# Mutating a minibinder against a putative pre-16S rRNA nuclease

Our target was a putative pre-16S rRNA nuclease from Prochlorococcus marinus.

Target sequence: MKYSKPKSKSILSLDIGTKRIGLAYCDSLFITVNILPALRREKNKNEFKTIKSHIKKLNLTGFIVGLPLDDKGRMTSQAFDCKTYGEYLFNELKLPFSFVNEHSSTWESENRFGVKKDKSGLIDSLSAKVILEQWIQEGPELKELMGNKQI

Starting binder, a 90-residue minibinder: NNGANAEISEAEFEELERLVDELLDADPDDPEEIIRLFRKVLEMALRMNVNITRLFFHIARQMRRGGFSEEIIEELRRIKEAFLEAARQQ

Backbone model:
């Protein structure tokens, strides 16, 4: 069957921490949101190979990156790191994307609600799922490469 | 399969996607057709046991891109809420 209009996007969500990246994704109708194993961040960015593999295997067509702002909506040092990483990832992937503003108190509350110190990266990927669920409900439109860059 | 209740076949997903595309292709000035198609989407989504609220957020985003009025989008939201309430009472 051929449709005359563009299909909807399947979205990858990234929660970029200092050492690990949490991952989640949704289907093109937004009815499922699944986590993926978290990745270790490496100086040489080898984790991009895994991200590209997920995008190809799961047919993902856009992505979002959490941006942990402080209580007053200002950039933290962590938010600058996330922004830098997301922009570099955009240059590598060339997919529509957006940053999703996180409130630090929300992130802190999720960590407090009963996940022990997590060596597996489960907390990181659950955080990426929460970011994606929030984006589904009320997040900004994704931005295309051919349009203006984000600002 | 993602555990206890992720049993959506590829064929079922594709059929739901086709119904959503049919809705999004509807004449924005024909609310009766829009509502009729939306009810078909809701009935199929309920039968598939999928997250209807997330599906609605997706549909609403696409309707805004397609130039549908906020008034019809809000009416579909109310229909979704009534549909879900009725389904809980059965």
């Amino acid at each position: 069957m051929k449709y005359s209009k563009p299909k909807s996007k399947s979205i990858l969500s990234l929660d970029i921490g200092t050492k690990r990246i949490g991952l989640a994704y949704c289907d093109s109708l937004f009815i499922t949101v699944n986590i993926l194993p978290a990745l270790r961040r490496e100086k040489n960015k080898n984790e991009f190979k895994t991200i590209k593999s997920h995008i190809k295997k799961l047919n993902l067509t856009g992505f979002i990156v959490g941006l942990p702002l402080d209580d007053k909506g200002r950039m933290t040092s962590q938010a600058f790191d996330c922004k830098t990483y997301g922009e570099y990832l955009f240059n590598e992937l060339k997919l529509p994307f957006s940053f999703v503003n996180e409130h630090s108190s929300t992130w802190e509350s999720e960590n407090r609600f009963g996940v022990k110190k997590d060596k597996s990266g489960l907390i990181d990927s659950l955080s990426a799922k929460v970011i994606l669920e929030q984006w589904i409900q009320e997040g900004p439109e994704l931005k295309e490469l051919m349009g203006n860059k984000q600002i | 399969n993602n555990g206890a209740n992720a049993e959506i076949s590829e064929a079922e997903f594709e059929e739901l996607e086709r119904l959503v595309d049919e809705l999004l292709d509807a004449d924005p000035d024909d609310p009766e057709e829009i509502i009729r198609l939306f009810r078909k989407v809701l009935e199929m989504a309920l039968r598939m046991n999928v997250n209807i609220t997330r599906l609605f957020f997706h549909i609403a985003r696409q309707m805004r891109r397609g130039g549908f009025s906020e008034e019809i989008i809000e009416e579909l939201r109310r229909i979704k809420e009534a549909f879900l309430e009725a389904a809980r009472q059965q």

Every structure and outcome here was computed, and none was measured in an assay.

## L16M + R61M

At first pass, L16M + R61M was predicted to hurt binding. In helix 1, the binder's L16 had rested against target L29. In helix 3, its R61 had hydrogen-bonded to the target backbone at W135, I136 and G139 and formed a salt bridge with E141. Methionine can do neither, a plausible cause, but this candidate could not be placed reliably. We kept the starting design as the incumbent.

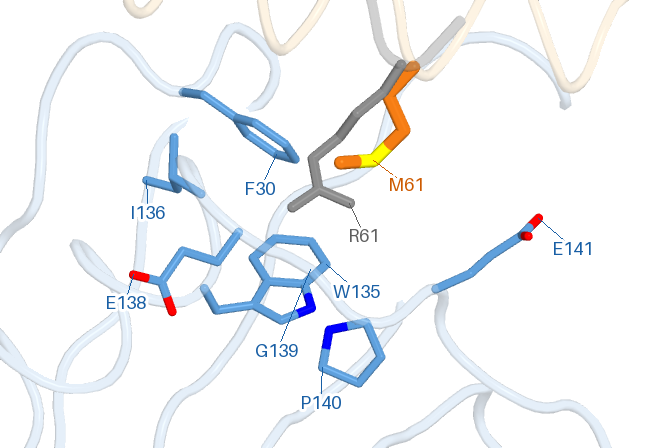
R61M near target F30, W135, I136, G139 and E141, with the old side chain gray, the new one orange and target residues blue. Throughout, dashed lines are the polar contacts of just the one model drawn; the text follows the consensus of the predictions, so the two can differ.

## L16F + H58E

Predicted binding after L16F + H58E was far weaker. The binder's H58, in helix 3, had lain against target L29 and F30 and hydrogen-bonded to S8 and the S28 backbone. Glutamate may have put a charge on a greasy patch, or phenylalanine may have crowded target L29. With no trustworthy pose, we could not tell.

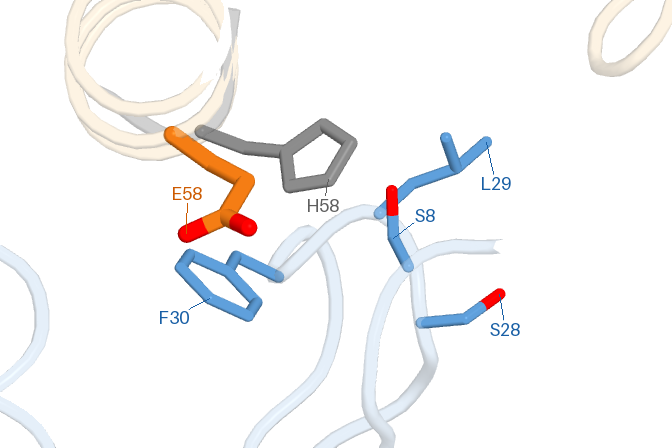
H58E laid onto the earlier design's pose, beside target S8, S28, L29 and F30.

## F13G + R61Y

Computed against the incumbent, F13G + R61Y came out strongly negative for binding. The binder's F13, in helix 1, had covered target D27, L29 and I31. Glycine removes that cover and tends to loosen helices, while tyrosine lacks R61's charge. Either could have mattered, and the placement was again uncertain.

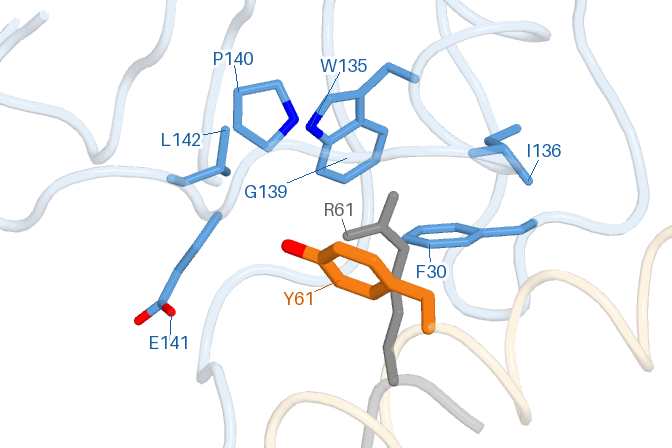
R61Y near target F30, W135, I136, G139 and E141.

## V50A

V50A rendered the binder more potent in the prediction. This binder loop position touched target I31 both before and after, so the contacts did not explain the gain. Perhaps the smaller side chain let the surfaces settle together more easily. This candidate became the incumbent.

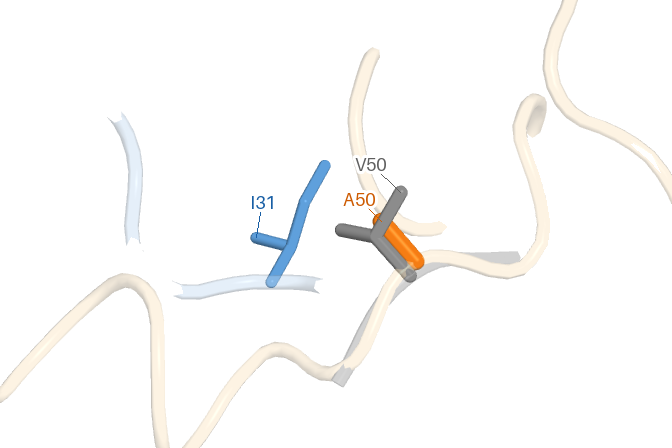
V50A beside target I31.

## V20I + D27G

Judged against the incumbent, V20I + D27G conferred diminished predicted binding. In helix 1, isoleucine met target L29 as valine had, and binder loop position 27 made no lasting contact either way. Elsewhere, the binder's R54 lost touch with target I31, and its R61 lost the hydrogen bond to G139. Extra bulk or a looser loop may have disturbed the fit, and we kept neither.

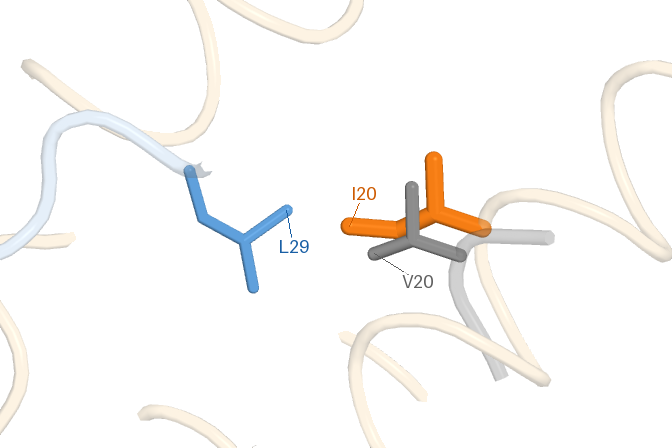
V20I beside target L29.

## L24V + P28S + N51Y + F57Y

In the model, L24V + P28S + N51Y + F57Y seemed to hurt binding. Binder positions 24, in helix 1, and 28, in a loop, gave up faint contacts with target Y3. The new loop tyrosine at 51 leaned on target I31, which asparagine had only grazed, and Y57 in helix 3 kept phenylalanine's partners, target I136 and Q137. The binder's R61 again lost its bond to target G139. No single mutation could be blamed, and the incumbent stayed.

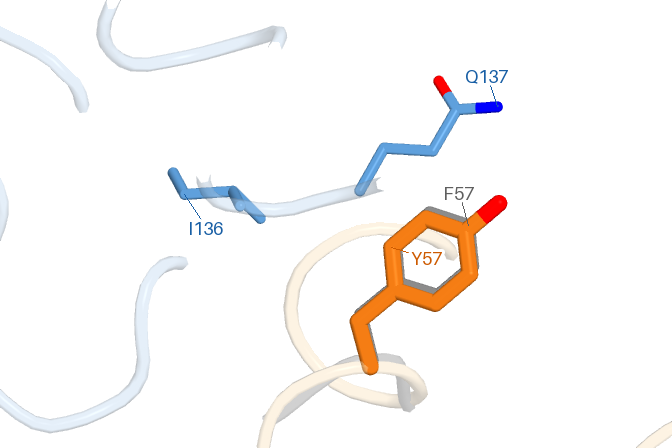
F57Y beside target I136 and Q137.

## F57Y + H58Q

Modelled binding after F57Y + H58Q was stronger. The binder's Y57 again lay on target I136 and Q137. Its Q58 left target S8 but kept L29 and F30, and added a hydrogen bond to the S28 backbone, which an uncharged amide is well suited to make. That bond may have helped, though the two mutations could not be separated. We carried both forward.

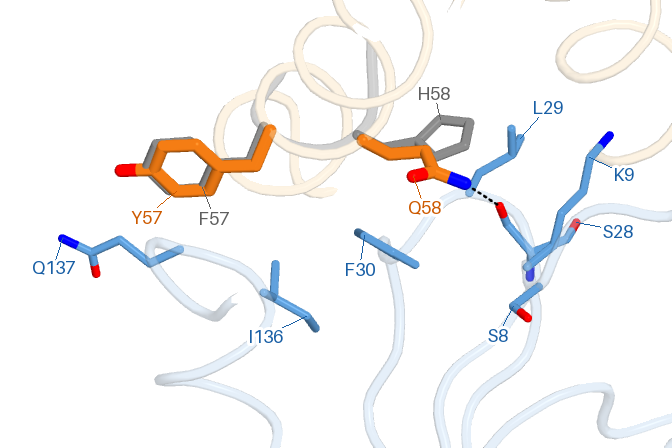
H58Q and F57Y with target S8, S28, L29, F30, I136 and Q137.

## F13M + G66M

The computed outcome for F13M + G66M was negative for binding. Methionine at binder position 13 still reached target D27 and I31, but no longer L29. In helix 3, M66 met target K5 and P6, where glycine had made no lasting contact, and the binder's Q62 also gained P6. Losing the ring over L29 may have outweighed those additions. The incumbent held.

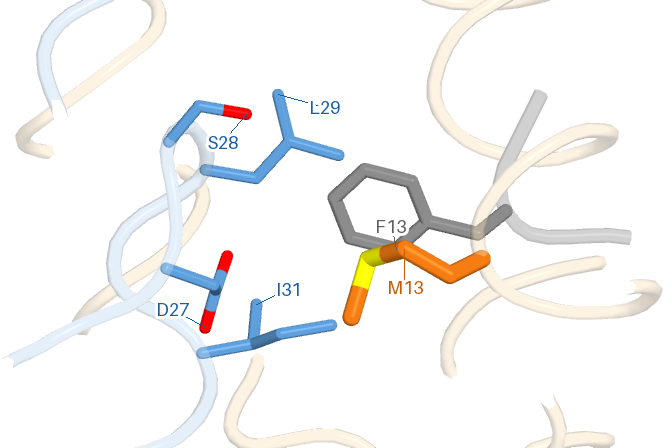
F13M near target D27, L29 and I31.

## Q58Y + G66M

Q58Y + G66M was predicted to make the binder more potent. Its Y58 stayed on target L29 and F30 and hydrogen-bonded to S8 instead of the S28 backbone; tyrosine offers both a broad nonpolar face and a polar tip. The binder's M66 lay along target S4, K5 and P6.

The pose shifted too. Binder E17 and V20 drew away from target L29, I8 reached target I31, and D21 formed a salt bridge with target K5. Notice that G66M had now appeared in both a loss and a gain, so the accompanying mutation mattered. This pair entered the incumbent.

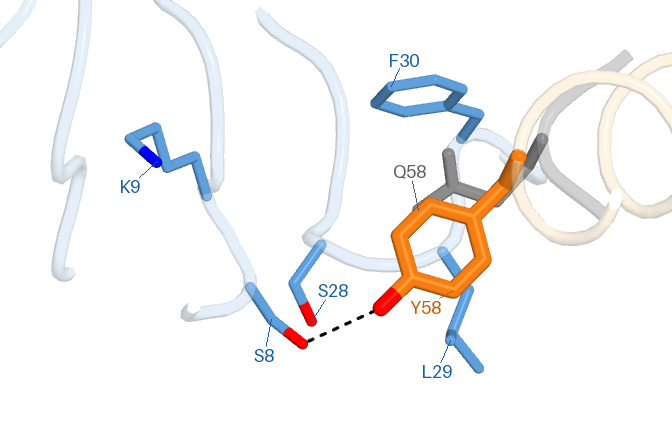
Q58Y beside target S8, S28, L29 and F30.

## E12Q + E17K

Against the incumbent, E12Q + E17K conferred improved binding in the model. Both sat in the binder's helix 1, where position 12 stayed clear of the target. E17 had only brushed target S8, S28 and L29, whereas K17 settled on L29, plausibly through its hydrocarbon stem. Binder D25 also gained a salt bridge with target K5. Shedding negative charge near target D27 might have helped as well. We kept both mutations.

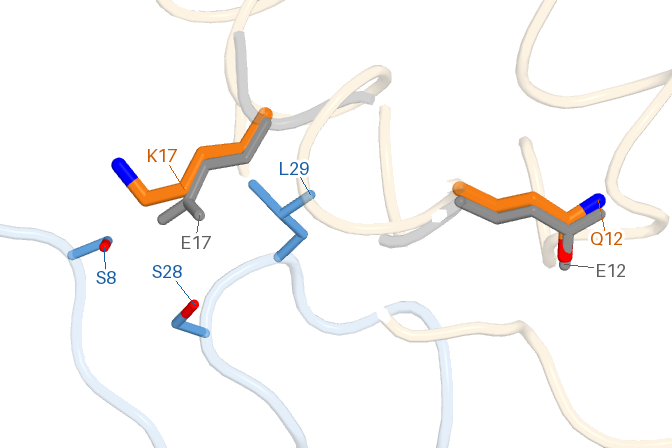
E17K and E12Q, with target S8, S28 and L29.

## L24S + D25Y

L24S + D25Y seemed, by prediction, to hurt binding. Both helix 1 residues had made backbone hydrogen bonds with target K2, while L24 rested on target K5 and D25 paired with its charge. Serine lost contact, and tyrosine touched K5 without a salt bridge. The binder's Q62 also let go of target P6, and its R61 lost the G139 bond. A weaker hold on the target's N-terminal tail was the likely cost, and the incumbent stood.

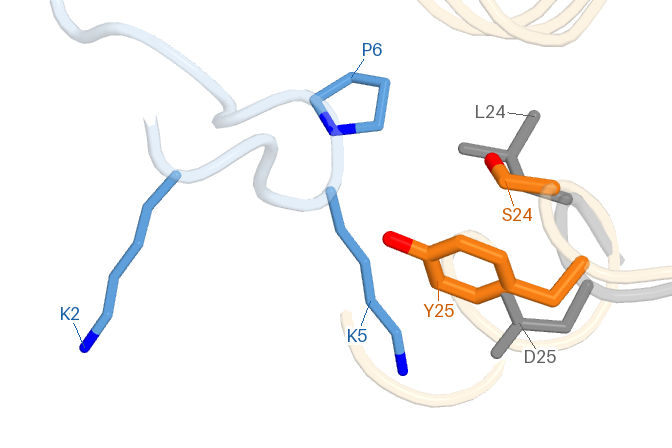
D25Y and L24S near target K2, K5 and P6.

## A6V + E7P + I8L + R65Q

Binding after A6V + E7P + I8L + R65Q was expected to be stronger. In the binder's N-terminal loop, V6 now skimmed target I31 and T32, P7 gained T32, and L8 kept isoleucine's contact with I31. Binder N5 and R54 gained hydrogen bonds to the target backbone at V33 and I31, respectively, though F13 and N51 left I31.

In helix 3, Q65 traded arginine's salt bridge with target E141 for a hydrogen bond and removed a positive charge beside target K9. Less repulsion or a better-seated loop could account for the gain, and all four mutations went forward.

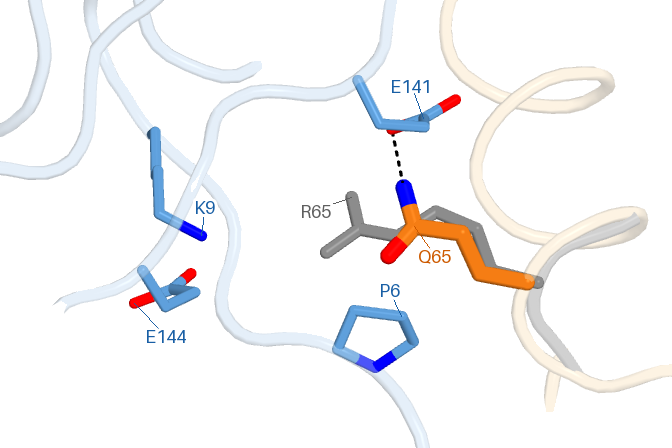
R65Q among target P6, K9, E141 and E144.

## R54L + M66E

For R54L + M66E, the computed outcome was sharply negative for binding. At binder position 54 in helix 3, leucine retained target F30 and I136 but lost V33, the hydrogen bond to I31's backbone and the salt bridge with E133. M66 had stretched along the target's tail from K2 to P6, and glutamate lost that contact despite the lysines there. Binder N5 and P7 also left target T32. Both sites probably contributed, and we kept the incumbent.

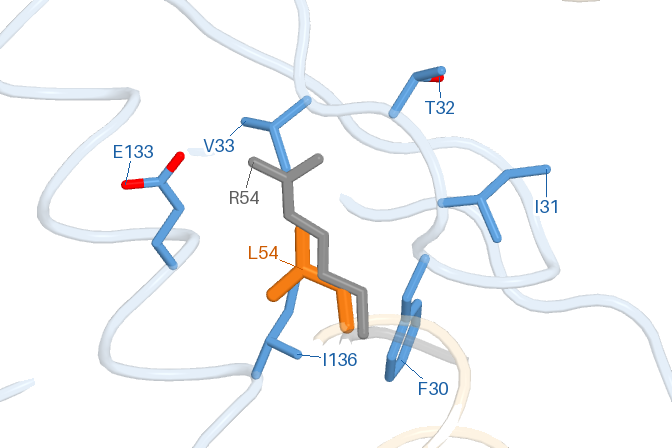
R54L near target F30, I31, V33, E133 and I136.

## Y57R

Y57R left the binder far less potent in the prediction. Arginine touched the same target residues, I136 and Q137, so the contacts alone did not explain the drop. A flat ring, whether phenylalanine or tyrosine, presumably covered this helix surface better than a flexible, charged chain. Tyrosine stayed.

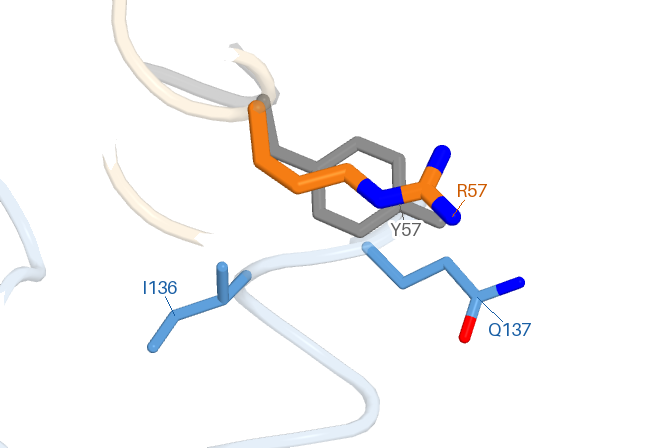
Y57R beside target I136 and Q137.

## D21W + D25Q + Y58W + R61H

Judged against the incumbent, D21W + D25Q + Y58W + R61H conferred greatly diminished predicted binding. The mutations removed both helix 1 aspartates that had paired with target K5, enlarged the ring over target L29 and F30, and shortened the side chain that had reached target E141. Any of these could have hurt, but the model found no dependable arrangement to inspect.

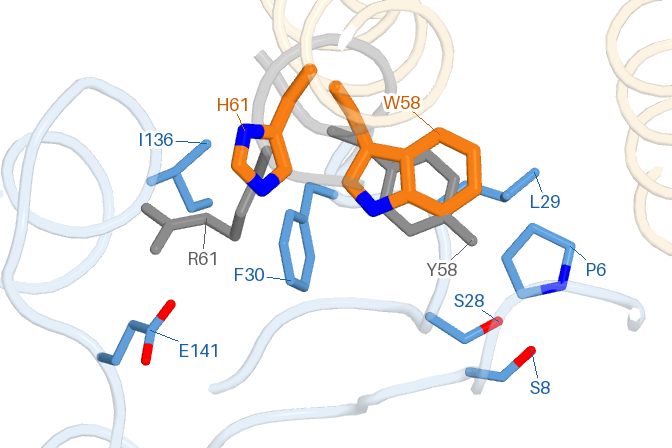
Y58W and R61H near target S8, L29, F30, I136 and E141.

## What this target wants from a binder

The best design came from the A6V + E7P + I8L + R65Q candidate, and it also carried E12Q, E17K, V50A, F57Y, H58Y and G66M relative to the start. It was predicted to bind far better than the starting design, with a confidently modelled interface.

Final sequence: NNGANVPLSEAQFEELKRLVDELLDADPDDPEEIIRLFRKVLEMALRMNANITRLFYYIARQMRQMGFSEEIIEELRRIKEAFLEAARQQ

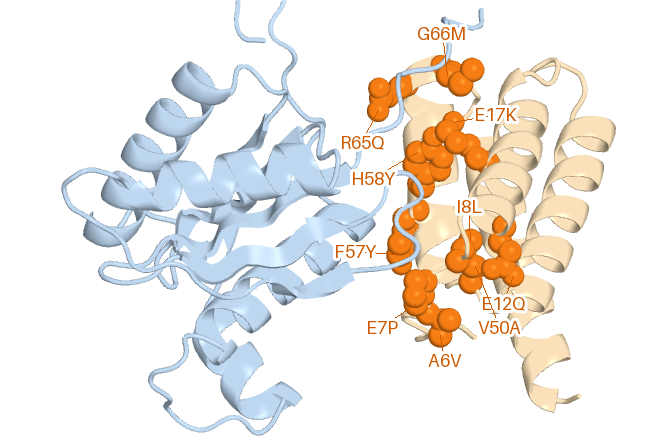
The final complex, with the target pale blue, the binder pale orange and side chains that differ from the start as orange spheres.

The predictions favored nonpolar cover over the target's L29, F30 and I31, supplied by binder L8, F13, L16, Y58 and the stem of K17. The clearest lessons came from single mutations: alanine over valine at binder position 50, and tyrosine over arginine at 57, facing target I136 and Q137.

The remaining preferences were inferred from combined mutations. They favored arginines at binder 54 and 61, reaching target E133, E141 and nearby backbone, with neutral glutamine at 65 near target K9. For the target's tail, they favored binder D21 and D25 against K5, flanked by nonpolar L24 and M66.

What they argued against was stripping the ring from binder position 13, putting glutamate at 58 or 66, giving up the salt bridges to target K5, or replacing either arginine. Every candidate that changed the binder's R61 lost its reliable pose.